The target was a YlxR domain-containing protein from Bacillota, possibly one domain of a longer chain, and the binder was an antibody Fv. The site spanned a strand, the loop following it and the C-terminal helix, with a smaller patch alongside.

Target sequence: MKKPKKIPLRKCIGCSESKPKQELIRIVKNKDNEVFIDSTGKANGRGAYLCRNTKCFDSAIKHRAIQRALSQDVPKETVDELRRTLEDL

Starting design: VH: EVKLVESGGGLVKPGGSLKLSCAASGFTVRYFFMSWVRQTPEKRLEWVVSINPKGRTVYLDSVKGRFTVSRDNARNILYLQMTSLRSEDTAMYFCARVVLIGSRFLRTMDVWGAGTSVTVSS VL: DVLMTQTPLSLPVSLGDQASISCRSSQTVVEFRGHYSLDWFLQKPGQSPKLLIYKASERESGVPDRFSGSGSGTDFTLKISRVEAEDLGVYYCFQPSEYPSTFGGGTKLEIK

The predicted pose of the binder on its target:
Amino acid sequence: MKKPKKIPLRKCIGCSESKPKQELIRIVKNKDNEVFIDSTGKANGRGAYLCRNTKCFDSAIKHRAIQRALSQDVPKETVDELRRTLEDL
Amino acid sequence: EVKLVESGGGLVKPGGSLKLSCAASGFTVRYFFMSWVRQTPEKRLEWVVSINPKGRTVYLDSVKGRFTVSRDNARNILYLQMTSLRSEDTAMYFCARVVLIGSRFLRTMDVWGAGTSVTVSS
Amino acid sequence: DVLMTQTPLSLPVSLGDQASISCRSSQTVVEFRGHYSLDWFLQKPGQSPKLLIYKASERESGVPDRFSGSGSGTDFTLKISRVEAEDLGVYYCFQPSEYPSTFGGGTKLEIK
């Protein structure tokens, strides 16, 4: 019997809504503690997902959802660069 | 599985027009940077145009005003409208998905189609 | 425009040899926090290019660990530690991030 395949869902840590993974953008922390946007979903490291807008990102930063998901503080200059990168997506 | 399939190439006289299609599956074109790249008969690779998710485009100078990239989001297709074609536009045309890993400064073409051939000859 | 110069143009090898391909740019490749936007592609005969290395040194998923990329600034290298038959084809370096994005001229890896 052929199993149906569904697009994996992930929860946005900004708004808590579950969406197909491809509609979200991944924020990842690698083994060197670098925090960055991964539009492939394949980069090695601990990850969290956000809607592709700055509103969900800003909410996740303000309420520290990104910092909790990645288990580290995110420096201001890194927050600013992540936000600018997201604006192009 | 992420795939890109180009079509619409052919033989055309100088000054002519063609519209290339790039059908995408396994991902949503609207959410990615996408590029067209061409390979000349001499096997040189040349980037032609990129489009970002917001619709902003950057063209190779030699094709500006003659080529237009666009998307049909409902059908998940990327297009390249080519007009005023010249012999130097003869190439295999590939579409590619572009991803960011890091910042807006760190882009790469992680998936390519198989290409569609364009020959511009009298 | 950023000119990408690859050497050698042709690289004959025996299977099992180490191969080394150089890519030099006419100006510093775009960099962010120590990561260089420099890619390597392999085009096997009759195929489209396939991504091997991105950010100068990161292997794409599914690429064997005998491939390694290194370099910084204007000088980049792709090494293949032990050449296999499926590695034959043309290798291109590419800088995507300074428009117009530009490729190197290619290096053909072939059997002696």

Binder residues carry the prefix H: or L: for the heavy or light chain, target residues carry none, and numbering is sequential along each chain. All structures and changes in binding were computed, and none was checked by experiment.

In the starting model, CDR-H3 made backbone hydrogen bonds to Ile37 and Ser39 and reached across to Glu81, Arg84 and Thr85 on the helix. CDR-H1 lay against Glu23 and Arg52, CDR-H2 met the terminal Leu89, and CDR-L1 touched Glu34, Glu77, Thr78 and Glu81. The starting design served as the first lead.

## Step 1: H:Ile101→Arg

When H:Ile101→Arg was introduced into CDR-H3, predicted binding improved, and the variant became the current lead. Isoleucine had packed on Phe36 and Thr40, whereas arginine kept only Thr40. Elsewhere, H:Lys54 gained packing on Leu89, H:Leu100 gained it on Ser39, and L:Arg33 shifted its packing from Glu77 to Thr78. A positive charge may have suited the neighbourhood of Asp38, although no salt bridge appeared.

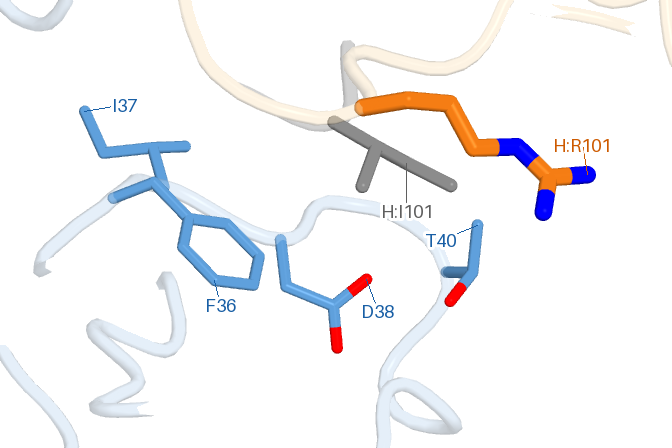
H:Ile101→Arg near Phe36, Asp38 and Thr40, with the old side chain in gray, the new one in orange and target residues in blue. The close-ups each come from a single predicted structure, whose polar contacts are dashed; some don't hold up in repeat predictions, and the text doesn't count them.

## Step 2: H:Leu100→Ile

H:Leu100→Ile was likely an improvement in predicted binding and was carried forward. Both residues packed on Ser39 and hydrogen-bonded to it through the main chain, but isoleucine traded a contact with Leu89 for one with Ile37. L:His35 also gained packing on Glu34. Beta-branched residues favor an extended backbone, which may have suited this pairing with the target's main chain.

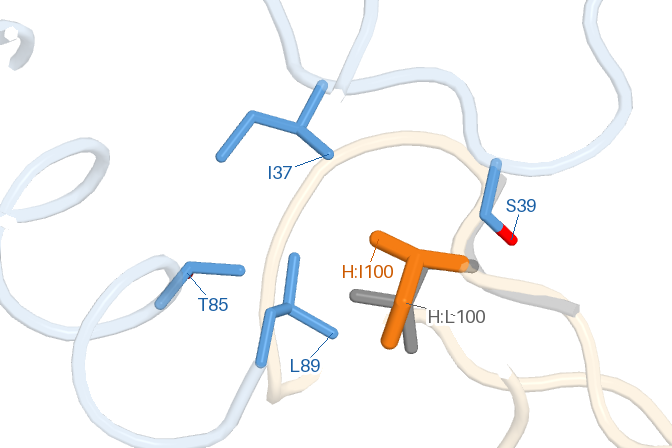
H:Leu100→Ile among Ile37, Ser39, Thr85 and Leu89.

## Step 3: H:Ser103→Leu

H:Ser103→Leu likely left complex formation unaffected in the model and was not kept. Serine had touched Glu81, and leucine extended that packing to Leu82. L:Phe32 gained packing on Glu77 and L:Arg33 formed a salt bridge with it, but L:Arg33 lost its hydrogen bond to Thr78 and H:Phe105 left Glu81. The gains and losses may have cancelled.

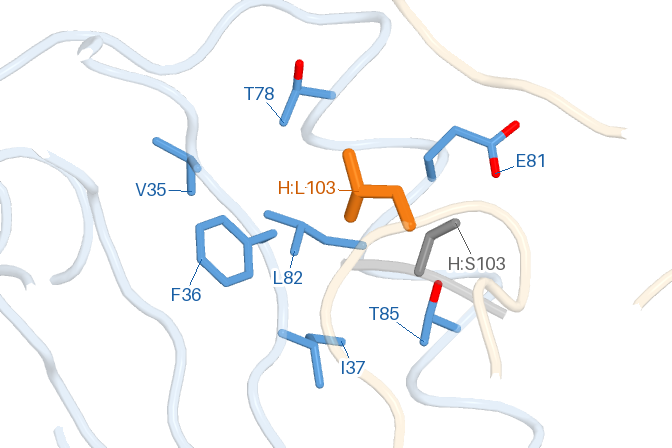
H:Ser103→Leu beside Thr78, Glu81, Leu82 and Thr85.

## Step 4: H:Gly102→Leu and L:Arg33→Asn

Here H:Gly102→Leu and L:Arg33→Asn together lowered predicted binding, so the current lead stood. Leucine packed on Phe36 but lacked glycine's backbone hydrogen bond to Ile37, and the shorter asparagine lost arginine's hold on Thr78. H:Ile100 also lost its Ile37 packing and main-chain pairing with Ser39, while H:Arg101 left Thr40. New CDR-H2 contacts with Glu87 and Asp88 apparently did not compensate. The loosened backbone pairing was a plausible cause, but neither substitution was tested alone.

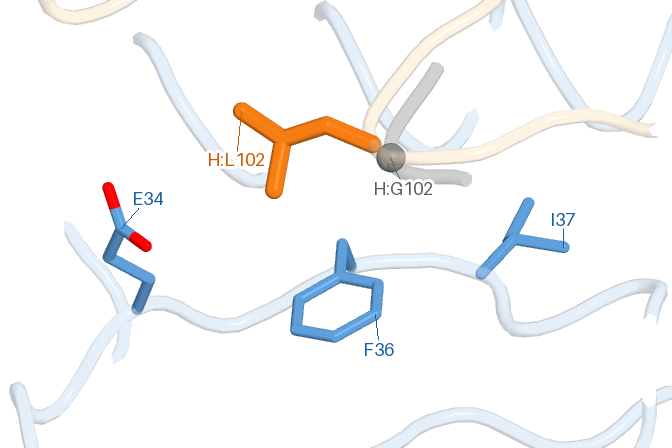
H:Gly102→Leu beside Glu34, Phe36 and Ile37.

## Step 5: H:Arg101→Met

With H:Arg101→Met in the current lead, predicted binding weakened, and arginine stayed. Methionine actually touched more of the target, adding Phe36, Asp38 and Ala43 to Thr40, although H:Ile100 lost its packing on Ile37. Arginine had now outperformed two hydrophobic residues, which suggested that charge or polarity mattered more here than extra packing.

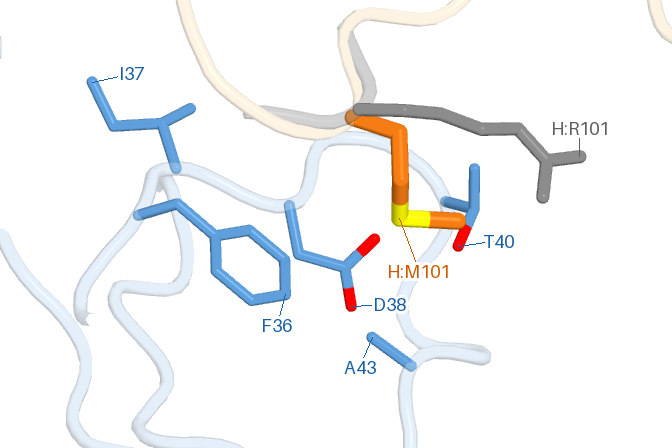
H:Arg101→Met near Phe36, Asp38, Thr40 and Ala43.

## Step 6: H:Gly102→Asp

H:Gly102→Asp was likely a wash for predicted binding, and glycine was retained. Aspartate packed on Phe36 while preserving the backbone hydrogen bond to Ile37. H:Arg104 gained packing on Glu81, whereas H:Arg101 left Thr40 and L:Arg33 lost its hydrogen bond to Thr78. The position could apparently accept a side chain, at least one that left the main chain paired.

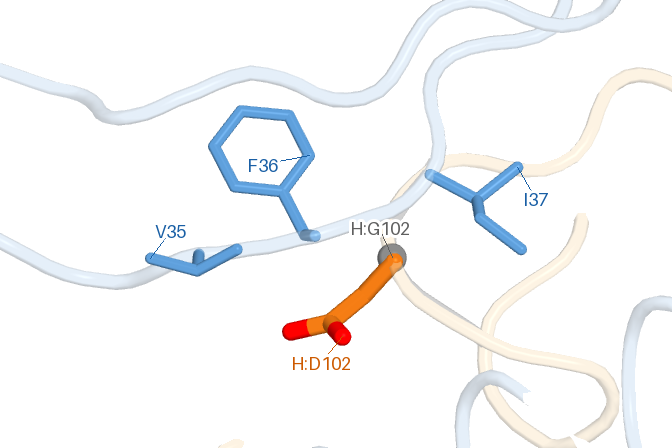
H:Gly102→Asp alongside Val35, Phe36 and Ile37.

## Step 7: H:Val99→Leu

H:Val99→Leu likely disfavored formation of the modelled complex and was set aside. Valine had packed on Thr40, but leucine, despite its extra carbon, only grazed Ser39 and Thr40. The compact, beta-branched shape probably fitted better against this target loop.

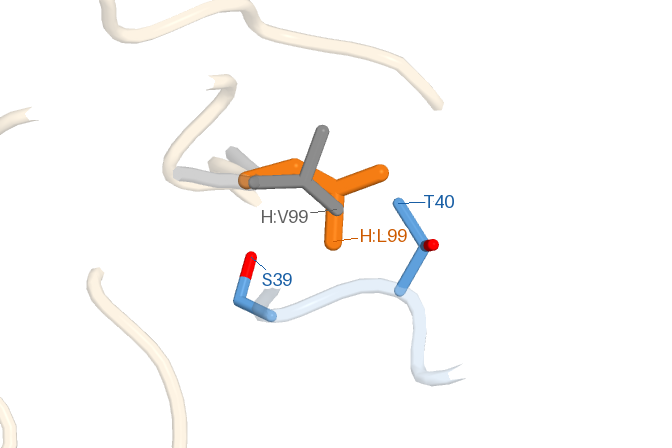
H:Val99→Leu next to Ser39 and Thr40.

## Step 8: H:Ser103→Arg

Here H:Ser103→Arg lowered predicted binding sharply and was dropped. Where serine had only touched Glu81, arginine added a salt bridge to it, packed on Thr78 and hydrogen-bonded to the Val35 backbone. H:Lys54 also reached the Glu87 backbone. However, H:Arg104 lost packing on Thr85, H:Phe105 left Glu81, and L:Arg33 lost its hydrogen bond to Thr78. Leucine had been tolerated despite sharing some of these losses, so the cost may have come from fitting a long, charged group between strand and helix.

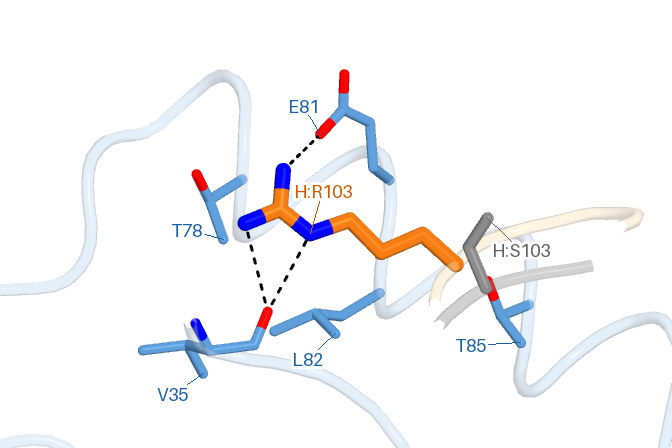
H:Ser103→Arg among Val35, Thr78, Glu81 and Leu82.

## Step 9: H:Tyr31→Lys

When H:Tyr31→Lys was placed in CDR-H1, predicted binding weakened, and the current lead was unchanged. Tyrosine had covered Gln22, Glu23 and Arg52. Lysine kept only the packing and backbone hydrogen bond at Arg52, and H:Thr28 lost its hydrogen bond to Gln22. A flexible chain was probably a poor replacement for a broad ring, and it made no salt bridge with Glu23.

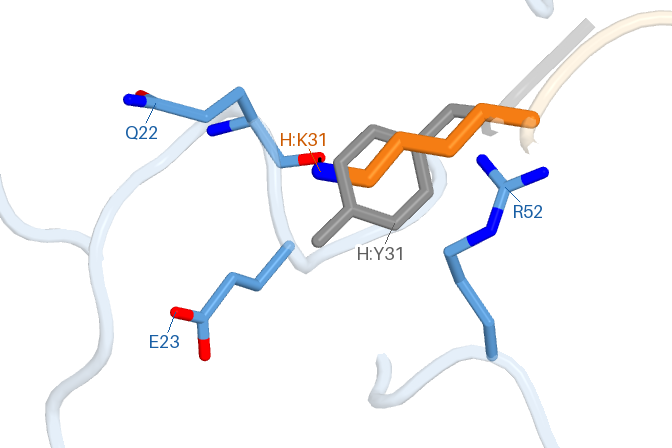
H:Tyr31→Lys facing Gln22, Glu23 and Arg52.

## Step 10: H:Tyr31→Pro

H:Tyr31→Pro was likely a large setback for predicted binding and was not adopted. Like lysine, proline held on to Arg52 but gave up Gln22 and Glu23, and the H:Thr28 hydrogen bond went too. H:Asn52 and H:Lys54 gained hydrogen bonds to the backbone of Asp88 and Glu87, respectively. The contacts did not explain the size of the drop, though proline may have constrained the loop.

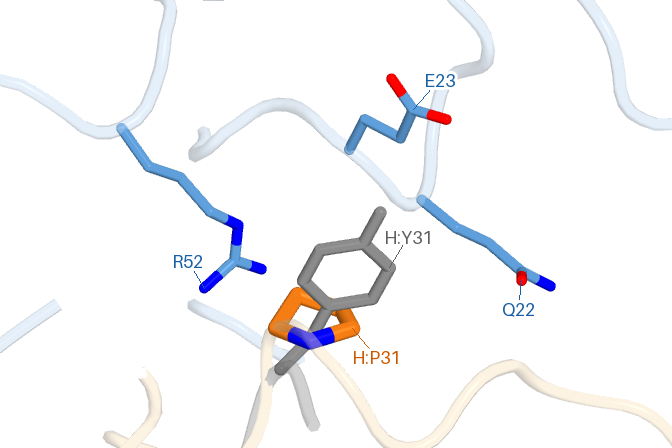
H:Tyr31→Pro near Gln22, Glu23 and Arg52.

## Step 11: H:Ile100→Val

H:Ile100→Val likely made no real difference to modelled complex formation, and isoleucine stayed. Valine lost the packing on Ser39 but kept its hydrogen bonds to that residue and the contact with Ile37. This fitted the idea that a beta-branched hydrophobic residue was what mattered, with the extra methyl group dispensable.

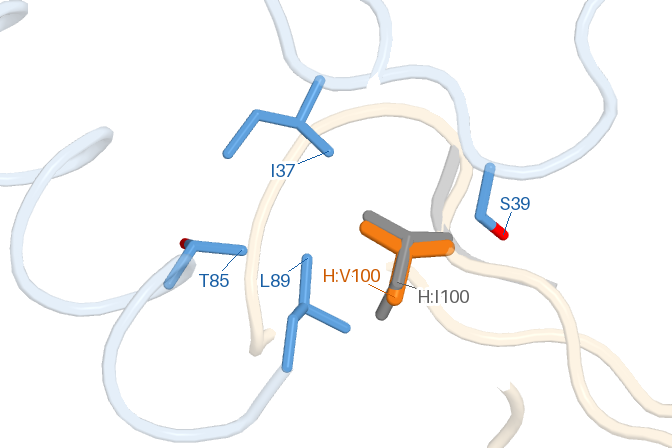
H:Ile100→Val among Ile37, Ser39, Thr85 and Leu89.

## Step 12: L:Phe32→Met

Here L:Phe32→Met, in CDR-L1, raised predicted binding and gave the new current lead. Both side chains packed on Glu81, and the only new contact was a hydrogen bond from H:Ser103 to that same glutamate. The more flexible methionine may have let Glu81 settle toward the serine, but the structural evidence was thin.

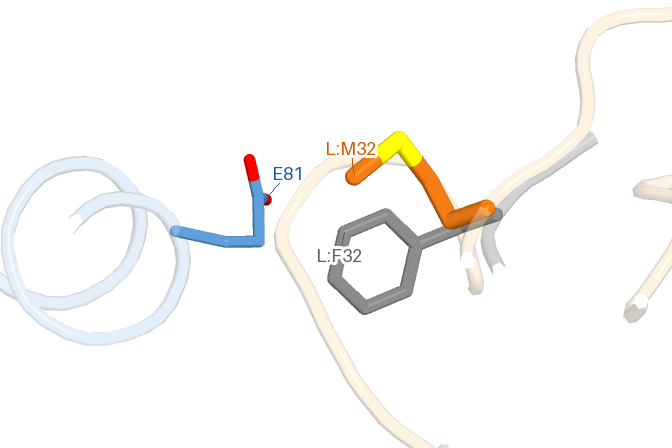
L:Phe32→Met against Glu81.

## Step 13: H:Tyr31→Pro

When H:Tyr31→Pro was introduced into this newer lead, predicted binding weakened, and tyrosine was again retained. Proline packed on Arg52 and made a backbone hydrogen bond to it, but lost tyrosine's packing on Gln22 and Glu23. H:Lys54 moved its hydrogen bond from the Leu89 backbone to that of Glu87, and L:Arg33 lost its bond to Thr78. Holding Arg52 alone again seemed insufficient.

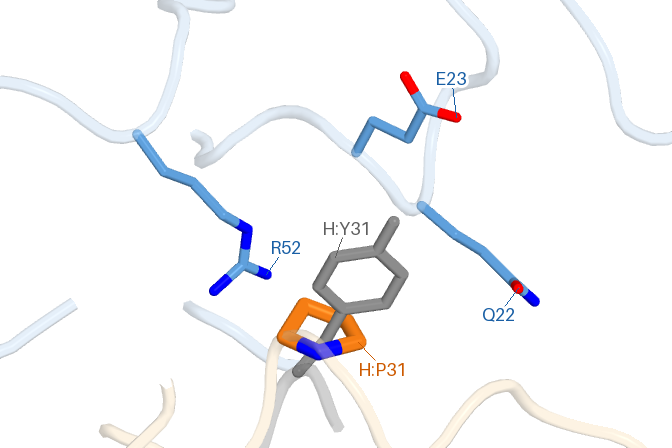
H:Tyr31→Pro beside Gln22, Glu23 and Arg52.

## Step 14: H:Ile100→Lys

H:Ile100→Lys was likely a severe setback for predicted binding and was discarded. Isoleucine had packed on Ile37 and Ser39 and paired with the Ser39 backbone. The lysine variant could not be placed reliably on the target, so its contacts could not be interpreted. Since leucine, isoleucine and valine had all been accommodated, a charge was probably unwelcome in this hydrophobic spot.

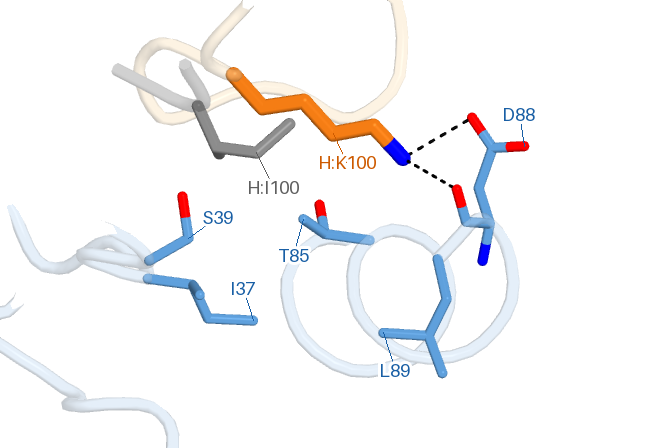
H:Ile100→Lys near Ile37, Ser39, Asp88 and Leu89.

## Step 15: H:Phe33→Lys and H:Ser103→Leu

H:Phe33→Lys with H:Ser103→Leu likely favored formation of the modelled complex, and both entered the current lead. Phenylalanine had packed on Asp88 and Leu89, whereas lysine made no lasting target contact. Leucine gave up serine's hydrogen bond to Glu81 but packed on both Glu81 and Leu82.

The surroundings shifted as well. H:Phe32 met Ser39, H:Arg107 hydrogen-bonded to the Asp88 backbone, H:Lys54 left Leu89 for the Glu87 backbone, and H:Arg104 lost packing on Thr85. Replacing the ring with a positive charge may have suited the acidic tail. Still, lysine was never tested alone and leucine had been neutral in an earlier background, so the gain could be credited only to the pair.

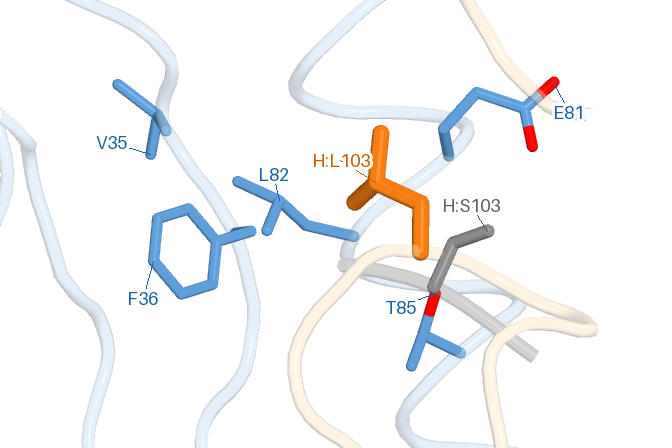
H:Ser103→Leu near Val35, Phe36, Glu81 and Leu82.

## Step 16: L:Met32→Phe

Here the reversion L:Met32→Phe kept predicted binding steady, and methionine remained. Either residue packed on Glu81, with no other change in contacts. Methionine's earlier advantage may have depended on the H:Ser103 hydrogen bond, which was no longer possible with leucine there.

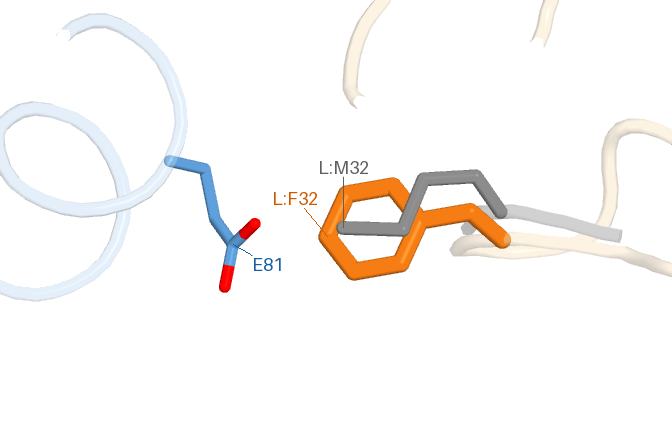
L:Met32→Phe beside Glu81.

## Step 17: H:Thr108→Asp

Introducing H:Thr108→Asp into CDR-H3 left predicted binding essentially unchanged, and it was not carried forward. Neither residue made a persistent contact with the target. The added negative charge was presumably too far from the acidic surface to matter.

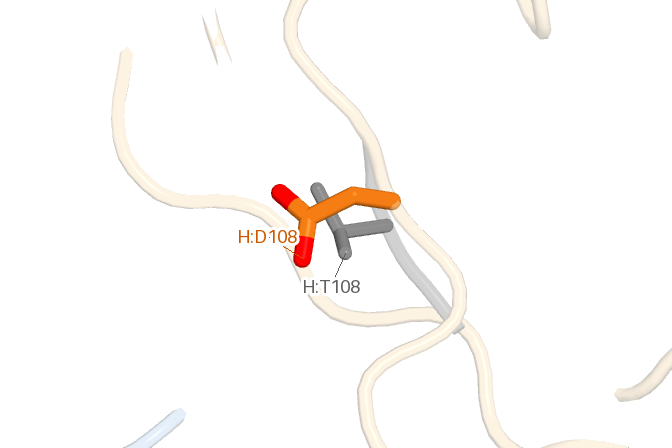
H:Thr108→Asp, with no target residue close enough to be drawn.

## Step 18: H:Tyr31→Phe

H:Tyr31→Phe was likely neutral for predicted binding, so tyrosine stayed. Phenylalanine reproduced the packing on Glu23 and Arg52 and the backbone hydrogen bond to Arg52. Taken with lysine and proline, this suggested that the aromatic ring did the work and the hydroxyl added little.

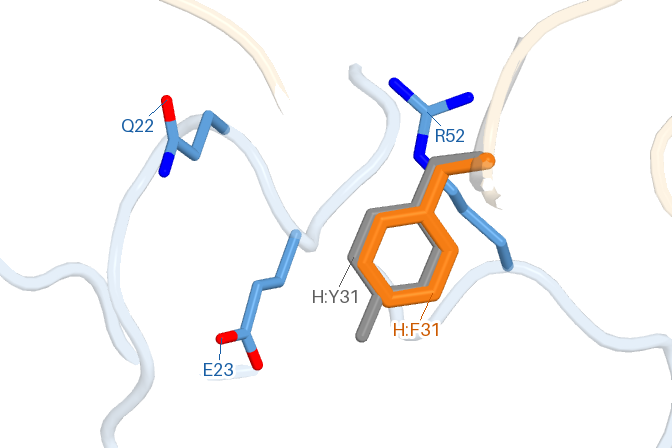
H:Tyr31→Phe facing Gln22, Glu23 and Arg52.

## The final design and the target's preferences

The best design was the lead from step 15, carrying H:Phe33→Lys, H:Leu100→Ile, H:Ile101→Arg, H:Ser103→Leu and L:Phe32→Met. Its interface was modelled with confidence, and it was predicted to bind far better than the starting design.

Final design: VH: EVKLVESGGGLVKPGGSLKLSCAASGFTVRYFKMSWVRQTPEKRLEWVVSINPKGRTVYLDSVKGRFTVSRDNARNILYLQMTSLRSEDTAMYFCARVVIRGLRFLRTMDVWGAGTSVTVSS VL: DVLMTQTPLSLPVSLGDQASISCRSSQTVVEMRGHYSLDWFLQKPGQSPKLLIYKASERESGVPDRFSGSGSGTDFTLKISRVEAEDLGVYYCFQPSEYPSTFGGGTKLEIK

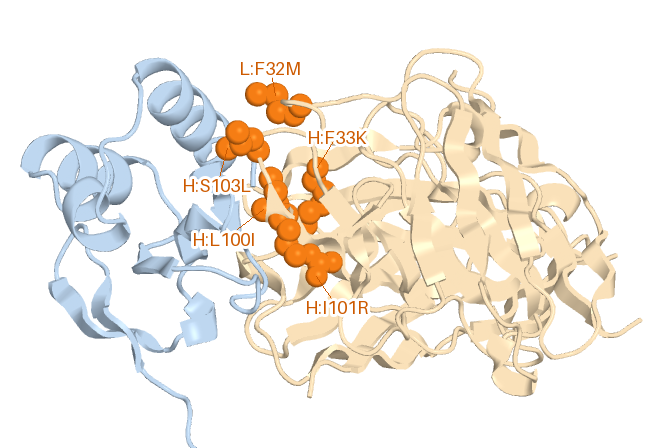
The final complex, with the target in pale blue, the binder in pale orange and the side chains that differ from the start as orange spheres.

The predictions favored an interface built on CDR-H3 backbone pairing, from H:Ile100 to Ser39 and from H:Gly102 to Ile37. Around it they preferred valine over leucine at H:99, isoleucine or valine at H:100, and arginine over a hydrophobic residue at H:101. Glycine and aspartate both served at H:102. Against the helix, H:103 accepted serine or leucine, the latter accompanying H:Lys33 in the best design, and L:32 ultimately took methionine or phenylalanine. The patch at Glu23 and Arg52 called for an aromatic ring at H:31.

Polar contacts completed the final model, with H:Lys54, H:Arg56 and H:Arg107 meeting Glu87 and Asp88, and L:Arg33 and L:His35 holding Thr78 and Glu34, although none was tested singly. Despite the acidic site, the predictions favored positive charge only in selected places. They argued most strongly against lysine at H:100 and arginine at H:103, and also against proline or lysine at H:31 and changes that loosened the backbone pairing.